Designing an antibody Fv against a HicB-like antitoxin

The target was the HicB-like antitoxin of toxin-antitoxin system domain-containing protein.

Target sequence: MSEYMISINIEHLDEGGYRATSDSIQGLIAQGRTIAETMEIAQDVAKKLIESYFEHGDPLPEQMVPSTRLIKNIRIPVSVTV

Starting binder, with VH and VL each numbered sequentially: VH: QITLKESGPTLVKPTQTLTLTCTFSGFLLSTDEVDVSWIRQPPGKALEWLASIFYNGIKVYNPSLKSRLTVTKDTSKNQVVLTMTNMDPVDTATYYCARQSFQTFAYWGQGTLVTVSS VL: DIQMTQSPSSLSTSVGDRVTITCRASQDIYSYLAWYQQKPGKAPKLLIYDADSLQSGVASRFSGSGSGTDFTFTISSLQPEDVATYFCQQSLMYPFTFGQGTKLEIK

Co-folded model of the target and the binder:
Amino acid sequence: MSEYMISINIEHLDEGGYRATSDSIQGLIAQGRTIAETMEIAQDVAKKLIESYFEHGDPLPEQMVPSTRLIKNIRIPVSVTV
Amino acid sequence: QITLKESGPTLVKPTQTLTLTCTFSGFLLSTDEVDVSWIRQPPGKALEWLASIFYNGIKVYNPSLKSRLTVTKDTSKNQVVLTMTNMDPVDTATYYCARQSFQTFAYWGQGTLVTVSS
Amino acid sequence: DIQMTQSPSSLSTSVGDRVTITCRASQDIYSYLAWYQQKPGKAPKLLIYDADSLQSGVASRFSGSGSGTDFTFTISSLQPEDVATYFCQQSLMYPFTFGQGTKLEIK
């Protein structure tokens, strides 16, 4: 079991919703209706892509080293009904 | 009021290169943020997604056909162009362009049948 | 690639009957599945997106359900204008893939 940290770019679309891409994982493209949904889809797509890299012996992106004991200031989207 | 129309040859010989054009009405590729896809359907068979070009010029190709496909955008003519090299009789299909939104396709062109034969 | 398998391949029923078509994905696609209707010589028409959300302008007799790998499309009461081929599409990730279709006819 290995955990990887990836970075993504999330772009708001004129038609509504969001698209995620990654500078560190080629081929990661996901689209959702909220930032939270888009992050969830991006994580699942990234999992499939990373597993493919292992199966084919492709080099992993360098930013996928397991993190330290403490990770600060992570931003998460929260949806509320007001 | 978005309309898409495919144009190009209806008959192509094996090994030749196919060039198809999708022309848009009701919006401008230069100013509107529209993603476009090419999708084909062999007679009596399932649809096959070929390629997408995003509003910002990023392109995604079906991996099984990537070496044969090129998609480009000509904003001055309000067109998207698909080029497919080394055509074979198995490539006989109706070719569609479609607007992509949320990774689905609600707006389609009428389609153009391309027959590949000697 | 994610393969989409539909059943049945064809179906013949009577006006007013309930029609059920299934679609199975080769791996988990959550709820990112669409259903299309295609009449002969015409482009596909999007009916349902996100497994169960009805596209604007589509009749309420059409519905979808399911998640994960198993999905169902239903016509609650078949009308004469519903004669067409119906197929699913996974909308999770590239390359997008489509089911082979179910041809629906009226007896």
């Amino acid at each position: 079991m290995s955990e990887y940290m990836i970075s993504i770019n999330i772009e708001h679309l004129d038609e509504g919703g969001y698209r995620a891409t990654s500078d560190s994982i080629q081929g990661l493209i996901a689209q959702g209706r909220t930032i939270a949904e888009t992050m969830e889809i991006a994580q699942d797509v990234a999992k499939k892509l990373i597993e493919s890299y292992f199966e084919h012996g492709d080099p992993l992106p360098e930013q996928m080293v397991p993190s330290t004991r403490l990770i600060k200031n992570i931003r998460i989207p929260v949806s509320v009904t007001v | 009021q978005i309309t898409l129309k495919e144009s190009g040859p209806t008959l192509v010989k094996p090994t030749q290169t196919l060039t198809l054009t999708c022309t848009f009405s009701g919006f401008l590729l230069s100013t509107d943020e529209v993603d476009v896809s090419w999708i084909r359907q062999p007679p009596g068979k399932a649809l096959e997604w070929l390629a997408s070009i995003f509003y910002n010029g990023i392109k995604v190709y079906n991996p099984s056909l990537k070496s044969r496909l090129t998609v480009t955008k000509d904003t001055s003519k309000n067109q998207v162009v698909l080029t497919m090299t080394n055509m074979d009789p198995v490539d006989t299909a109706t070719y569609y362009c479609a607007r992509q939104s949320f990774q689905t396709f609600a707006y389609w062109g009428q389609g153009t049948l391309v027959t590949v034969s000697s | 690639d994610i393969q989409m398998t539909q059943s049945p391949s064809s179906l013949s029923t009577s006006v007013g009957d309930r029609v059920t078509i299934t679609c199975r994905a080769s791996q988990d696609i959550y709820s990112y599945l669409a259903w299309y209707q295609q009449k002969p010589g015409k482009a596909p028409k999007l009916l349902i997106y996100d497994a169960d959300s009805l596209q604007s302008g589509v009749a309420s007799r059409f519905s979808g359900s399911g998640s994960g790998t198993d999905f169902t499309f239903t016509i609650s009461s078949l009308q004469p204008e519903d004669v067409a081929t119906y197929f699913c599409q996974q909308s999770l990730m590239y390359p997008f893939t489509f089911g082979q279709g179910t041809k629906l006819e009226i007896k």

All structures and effects on binding were a model's predictions, presumably reasonable but never measured.

1. The first round made the substitution F54D in CDR-H2 of VH, exchanging an aromatic ring for a small acid. The starting design could not be placed reliably on the target, so Phe54 had no known partners. The variant was expected to bind less tightly than the start, which remained the current lead. Its placement was also uncertain, leaving no contacts to explain the loss.

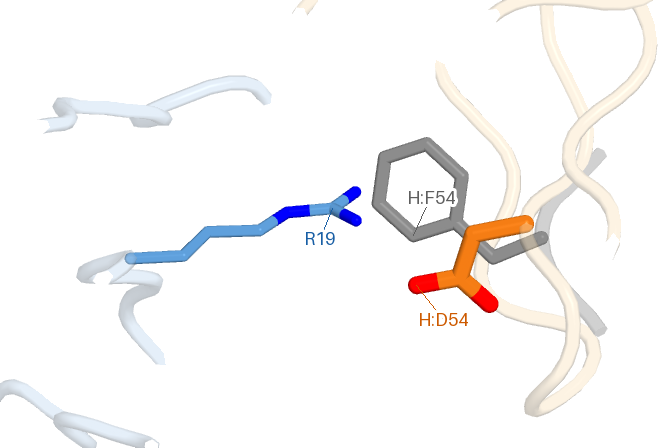
VH F54D near target Arg19, with the old binder laid onto the new pose; close-ups show the old side chain in gray, the new in orange and target residues in blue. These views use one predicted model apiece and draw its polar contacts as dashes; the discussion ignores those that don't recur across predictions.

2. VH F102W enlarged an aromatic residue in CDR-H3 whose partners were likewise unknown. In predicted binding, this made the design superior, and it became the current lead. Trp102 lay against target Glu15, Gly16 and Gly17, with hydrogen bonding to Glu15 that involved the backbones of both residues. Glycines leave the main chain exposed, and a broad indole probably suited that surface well enough to settle the binder in place.

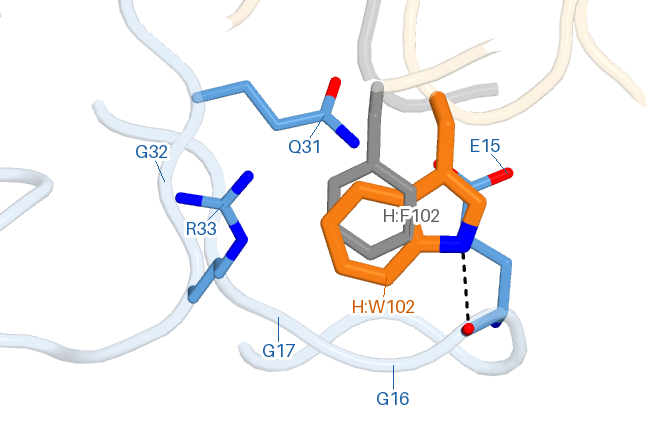
VH F102W beside target Glu15, Gly16 and Gly17.

3. This round combined VH E33Q and Q103L with VL D28P. VH Glu33 had rested against the like-charged target Asp14, VH Gln103 had touched target Gln31, and VL Asp28 had no consistent partner. The computed verdict was inconsequential, and none was kept. VH Gln33 hydrogen-bonded to the Asp14 backbone, while VH Leu103 still met Gln31. Elsewhere, VH Ile58 reached target Thr21 and Ile29, VH Val60 and VL Tyr94 left Ile29, and VL Tyr30 bonded to target Glu40. Gains and losses may have cancelled.

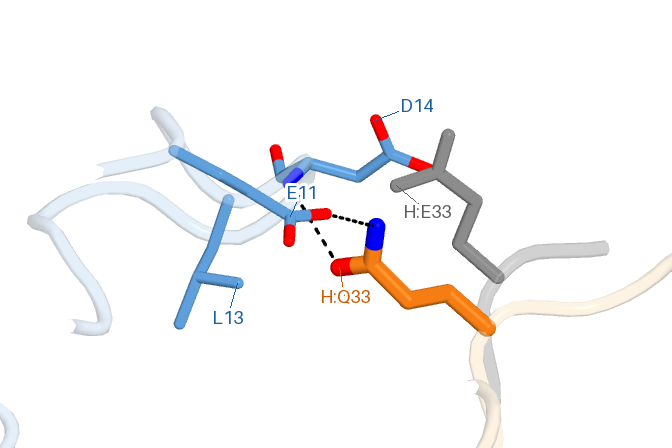
VH E33Q with target Glu11, Leu13 and Asp14.

4. VH V60I and Q100S were tried with VL Y30P. VH Val60 had contacted target Ile29, VH Gln100 had grazed target Glu15, and VL Tyr30 had hydrogen-bonded to target Asp44. The set was predicted to underperform the current lead by a wide margin. No dependable pose emerged. Proline could not supply tyrosine's hydroxyl and might have bent CDR-L1, but the blame could not be assigned to any one substitution.

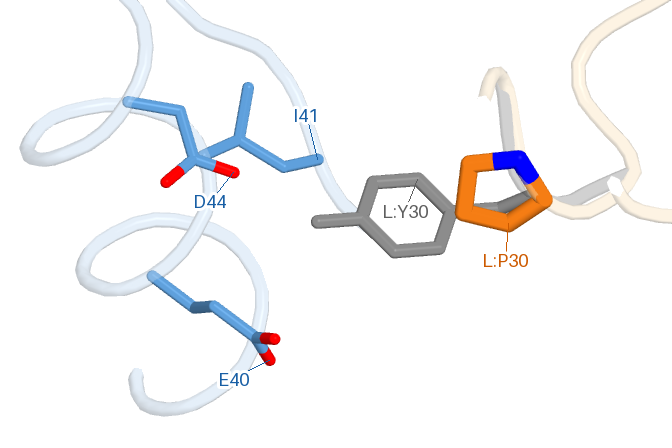
VL Y30P, laid onto the earlier design's pose, near target Glu40, Ile41 and Asp44.

5. VH Q103L was made alone, replacing the amide that lay against target Gln31 with a hydrophobic branch. Against the current lead, modelled binding was far weaker, and the binder lost its defined position. A polar neighbour may have suited Gln31 better, although the contacts did not explain why leucine had been tolerated alongside the other substitutions of round 3.

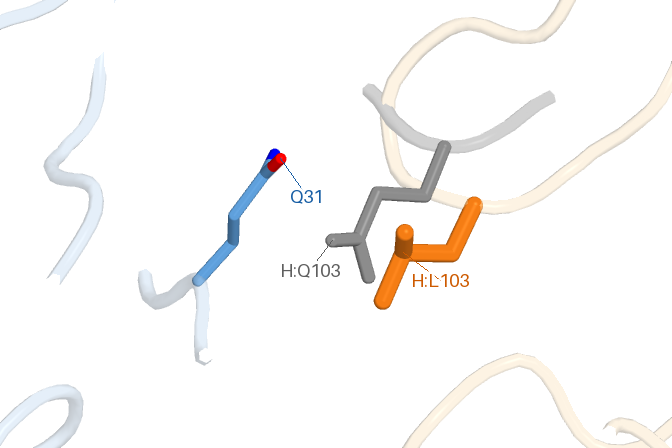
VH Q103L next to target Gln31.

6. VL Y32E replaced a CDR-L1 tyrosine that nestled against target Arg33, Glu37 and Ile41 and hydrogen-bonded to the first two. The prediction classed it as strongly affinity-reducing. Without a trustworthy pose, the reason could only be inferred: glutamate removed the ring and would have brought a negative charge near Glu37, perhaps outweighing any attraction to Arg33.

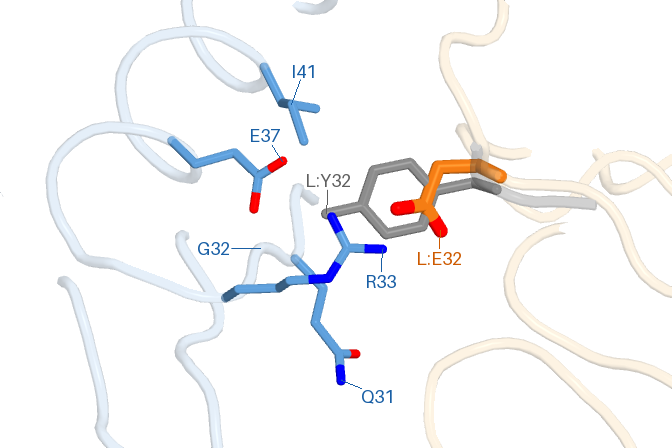
VL Y32E, laid onto the earlier design's pose, among target Arg33, Glu37 and Ile41.

7. VH F54V shrank the side chain that, in the current lead, covered target Arg19 and Ile29. The variant was expected to bind much less tightly, and it could not be placed with confidence. Valine was hydrophobic but probably too short to span both partners. Together with the aspartate of round 1, it suggested a need for a large ring here.

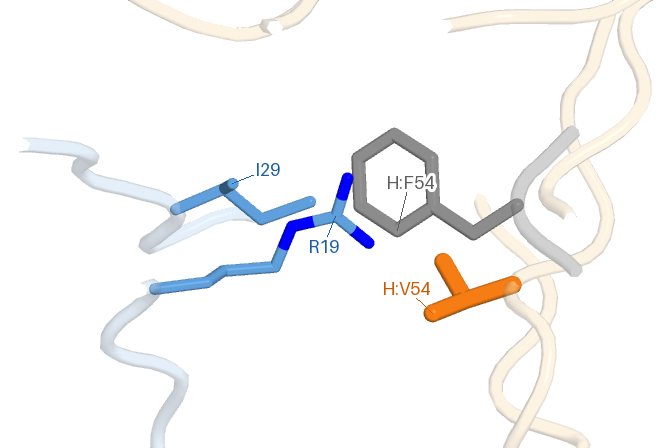
VH F54V facing target Arg19 and Ile29.

8. VH F54D and W102M were combined with VL Y32N. On the target, the three original rings had met, respectively, Arg19 and Ile29; Glu15 through Gly17; and Arg33, Glu37 and Ile41. In predicted binding, the result was far inferior to the current lead. No clear pose remained. Stripping rings from three patches was plausibly too costly, but methionine's own effect was not isolated.

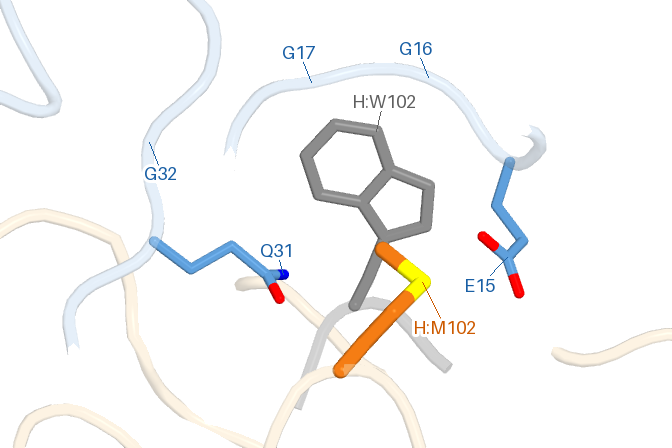
VH W102M near target Glu15, Gly16 and Gly17.

9. VL L92Y changed a CDR-L3 leucine that leaned on target Ile41. The computed verdict was beneficial, and the substitution joined VH F102W in the current lead. Tyr92 preserved the Ile41 contact and added a hydrogen bond to target Asp44. A ring tipped with a hydroxyl seemed to suit this helix, where a hydrophobic residue and an acid sat one turn apart.

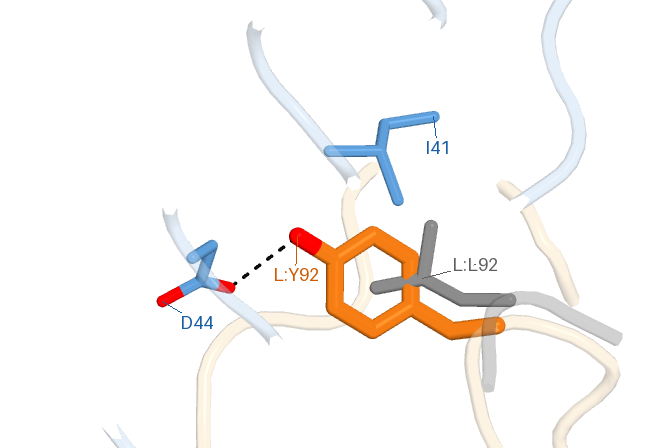
VL L92Y with target Ile41 and Asp44.

10. VH Q103L was tried on the updated lead, where Gln103 still touched target Gln31. It was predicted to underperform the current lead severely. The pose again became uncertain, suggesting that VL Tyr92 could not make up for losing this glutamine.

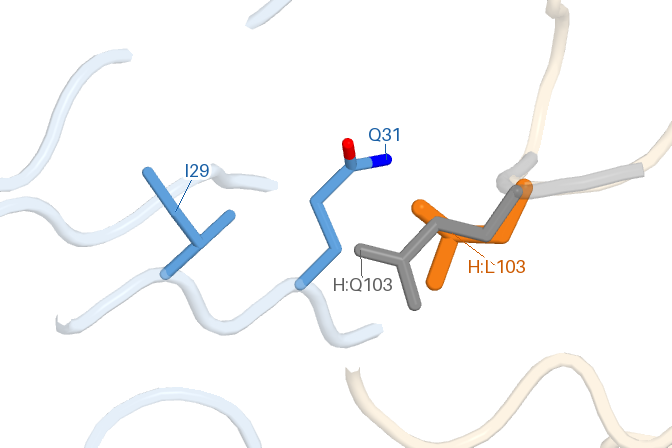
VH Q103L near target Ile29 and Gln31.

11. VL D28P alone put proline at a CDR-L1 position with no lasting target contact. Against the current lead, modelled binding was about equivalent, and the substitution was not kept. Pro28 also stayed clear of the target, but VL Gln27, Tyr30 and Tyr32 gained hydrogen bonds to target Asp44, Glu40 and the Arg33 backbone, respectively. Extra bonds in a model thus did not guarantee a better prediction.

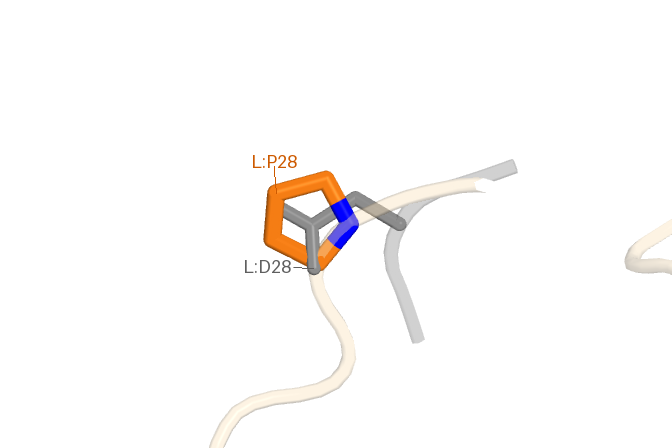
VL D28P, with no target residue close enough to be drawn.

12. VH E33Q was combined with VL D28P and Y30S. VH Glu33 still sat against target Asp14, while neither VL residue had a steady partner in this lead. The prediction classed the set as affinity-enhancing, and all three entered the current lead. VH Gln33 stayed against Asp14 and hydrogen-bonded to its backbone, VL Ser30 brushed target Arg33 and Glu37, and VL Gln27 gained a bond to target Asp44. VL Pro28 remained unengaged. Relief of charge repulsion plausibly helped, but neither E33Q nor Y30S was tested alone.

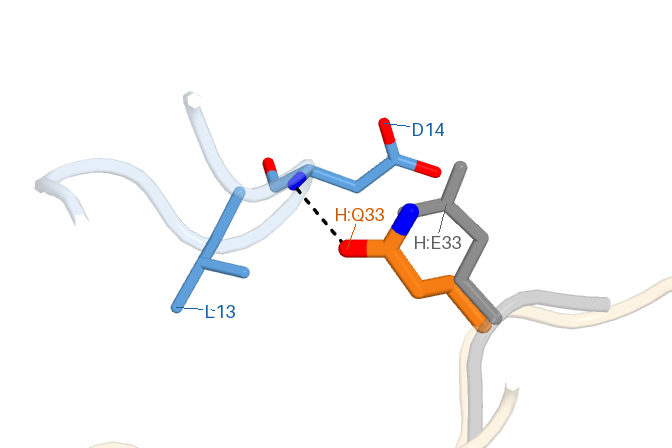
VH E33Q beside target Leu13 and Asp14.

13. VL Y32P removed the ring that lay on target Arg33, Glu37 and Ile41 and hydrogen-bonded to Glu37. The variant was expected to bind far less tightly than the current lead. Pro32 held no stable contact, and VL Gln27 lost its bond to target Asp44. Proline probably lacked the reach and may also have disturbed the loop.

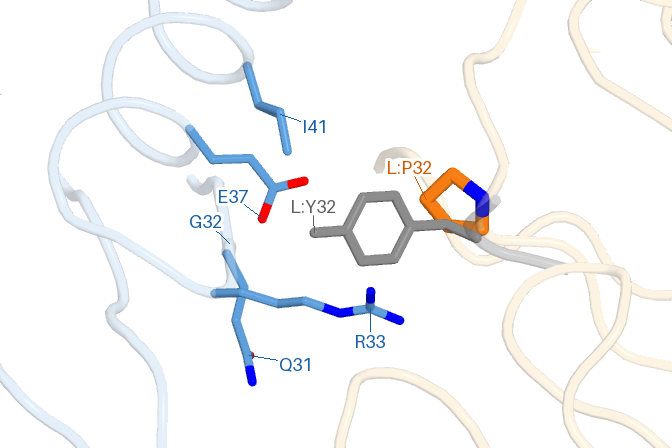
VL Y32P with target Arg33, Glu37 and Ile41.

14. VL Y32H put a smaller, polar ring in place of the same tyrosine. In predicted binding, it was roughly on par with the current lead, which kept Tyr32. His32 retained the hydrogen bond to target Glu37 without the wider packing. Compared with glutamate and proline, this suggested that a ring able to donate that bond was sufficient.

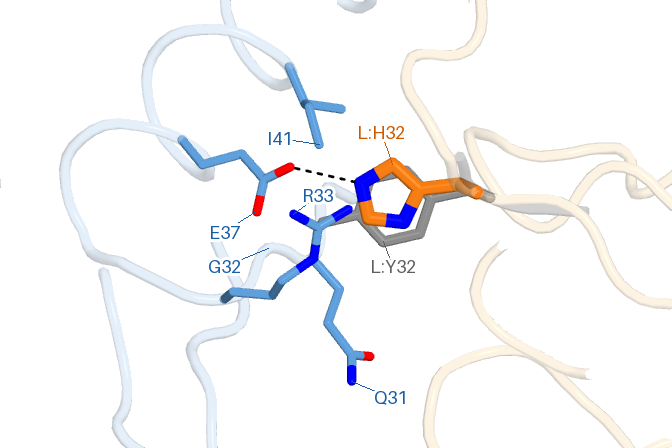
VL Y32H with target Arg33, Glu37 and Ile41.

15. VH S101A came with VL S31N and Y32L. The original residues had hydrogen-bonded to target Glu15, Arg33 and Glu37, respectively. The computed verdict was heavily detrimental. Those bonds all vanished: VH Ala101 only skimmed Glu15, VL Asn31 found no regular partner, and VL Leu32 scarcely reached target Ile41. VH Asp35 also came near the like-charged Glu15. Lost polar contacts were a likely cause, though each substitution's share was unknown.

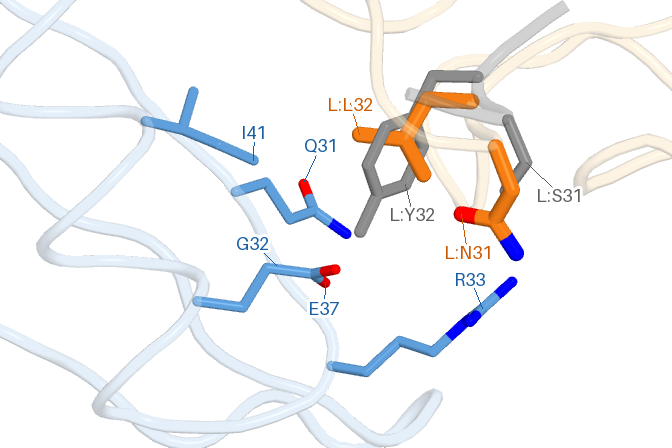
VL Y32L and S31N near target Arg33, Glu37 and Ile41.

16. VH F54W, S101T and W102F were made together. Phe54 had covered target Arg19 and Ile29, Ser101 had bonded to target Glu15, and Trp102 had spanned Glu15 through Gly17. The set was predicted to fall far short of the current lead. Trp54 added target Thr21 to its partners, but Thr101 and Phe102 lacked the Glu15 hydrogen bonds, and Phe102 missed Gly17. VL Tyr32 gave up packing against target Glu37 while engaging Gly32 and the Arg33 backbone. A weakened CDR-H3 fitted the lesson of round 2, but the effects were not separated.

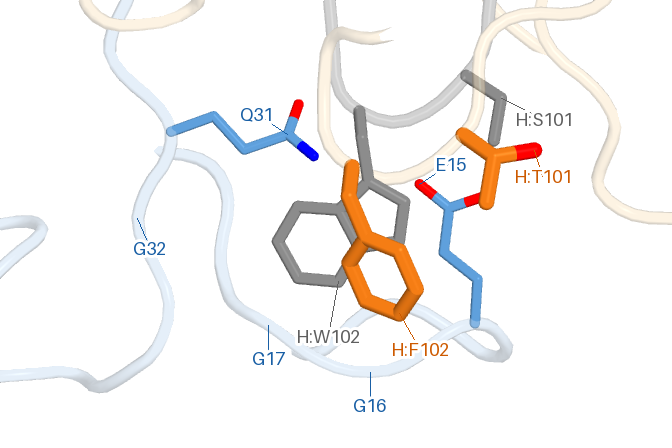
VH W102F and S101T near target Glu15, Gly16 and Gly17.

The best design came from round 12 and carried VH E33Q and F102W with VL D28P, Y30S and L92Y. It was predicted to bind far better than the start, with moderate confidence in its interface.

Final sequence: VH: QITLKESGPTLVKPTQTLTLTCTFSGFLLSTDQVDVSWIRQPPGKALEWLASIFYNGIKVYNPSLKSRLTVTKDTSKNQVVLTMTNMDPVDTATYYCARQSWQTFAYWGQGTLVTVSS VL: DIQMTQSPSSLSTSVGDRVTITCRASQPISSYLAWYQQKPGKAPKLLIYDADSLQSGVASRFSGSGSGTDFTFTISSLQPEDVATYFCQQSYMYPFTFGQGTKLEIK

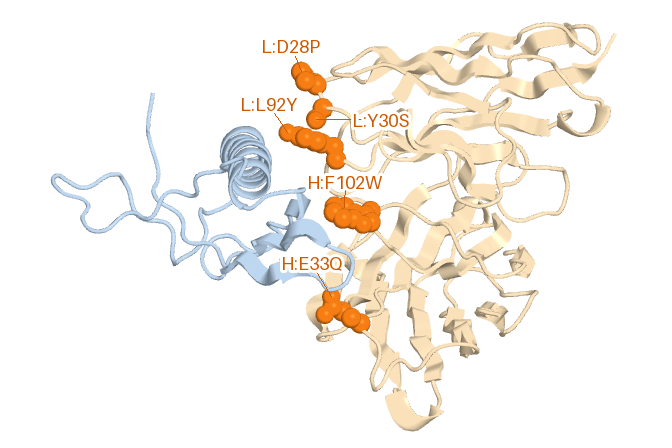
The whole final complex, with the target in pale blue, the binder in pale orange and side chains that differ from the start as orange spheres.

The predictions favored four aromatic anchors: tryptophan at VH 102 over target Glu15 through Gly17, phenylalanine at VH 54 across target Arg19 and Ile29, tyrosine at VL 92 for target Ile41 and Asp44, and tyrosine or histidine at VL 32 to bond with target Glu37. They also favored glutamine at VH 103 beside target Gln31 and, less certainly, serine at VH 101 for Glu15 and neutral glutamine at VH 33 for target Asp14.

The final model also held salt bridges from VH Asp35 to target Arg19 and from VL Asp50 to target Arg33. VH Tyr55 bonded to target Glu11, and VL Met93 and Tyr94 met target Val45 and Ile29, respectively. None of these binder positions was varied.

The predictions argued against trading the anchor rings for small or acidic residues, putting proline at VL 32, introducing leucine alone at VH 103, or giving up the hydrogen bonds to target Glu15 and Glu37.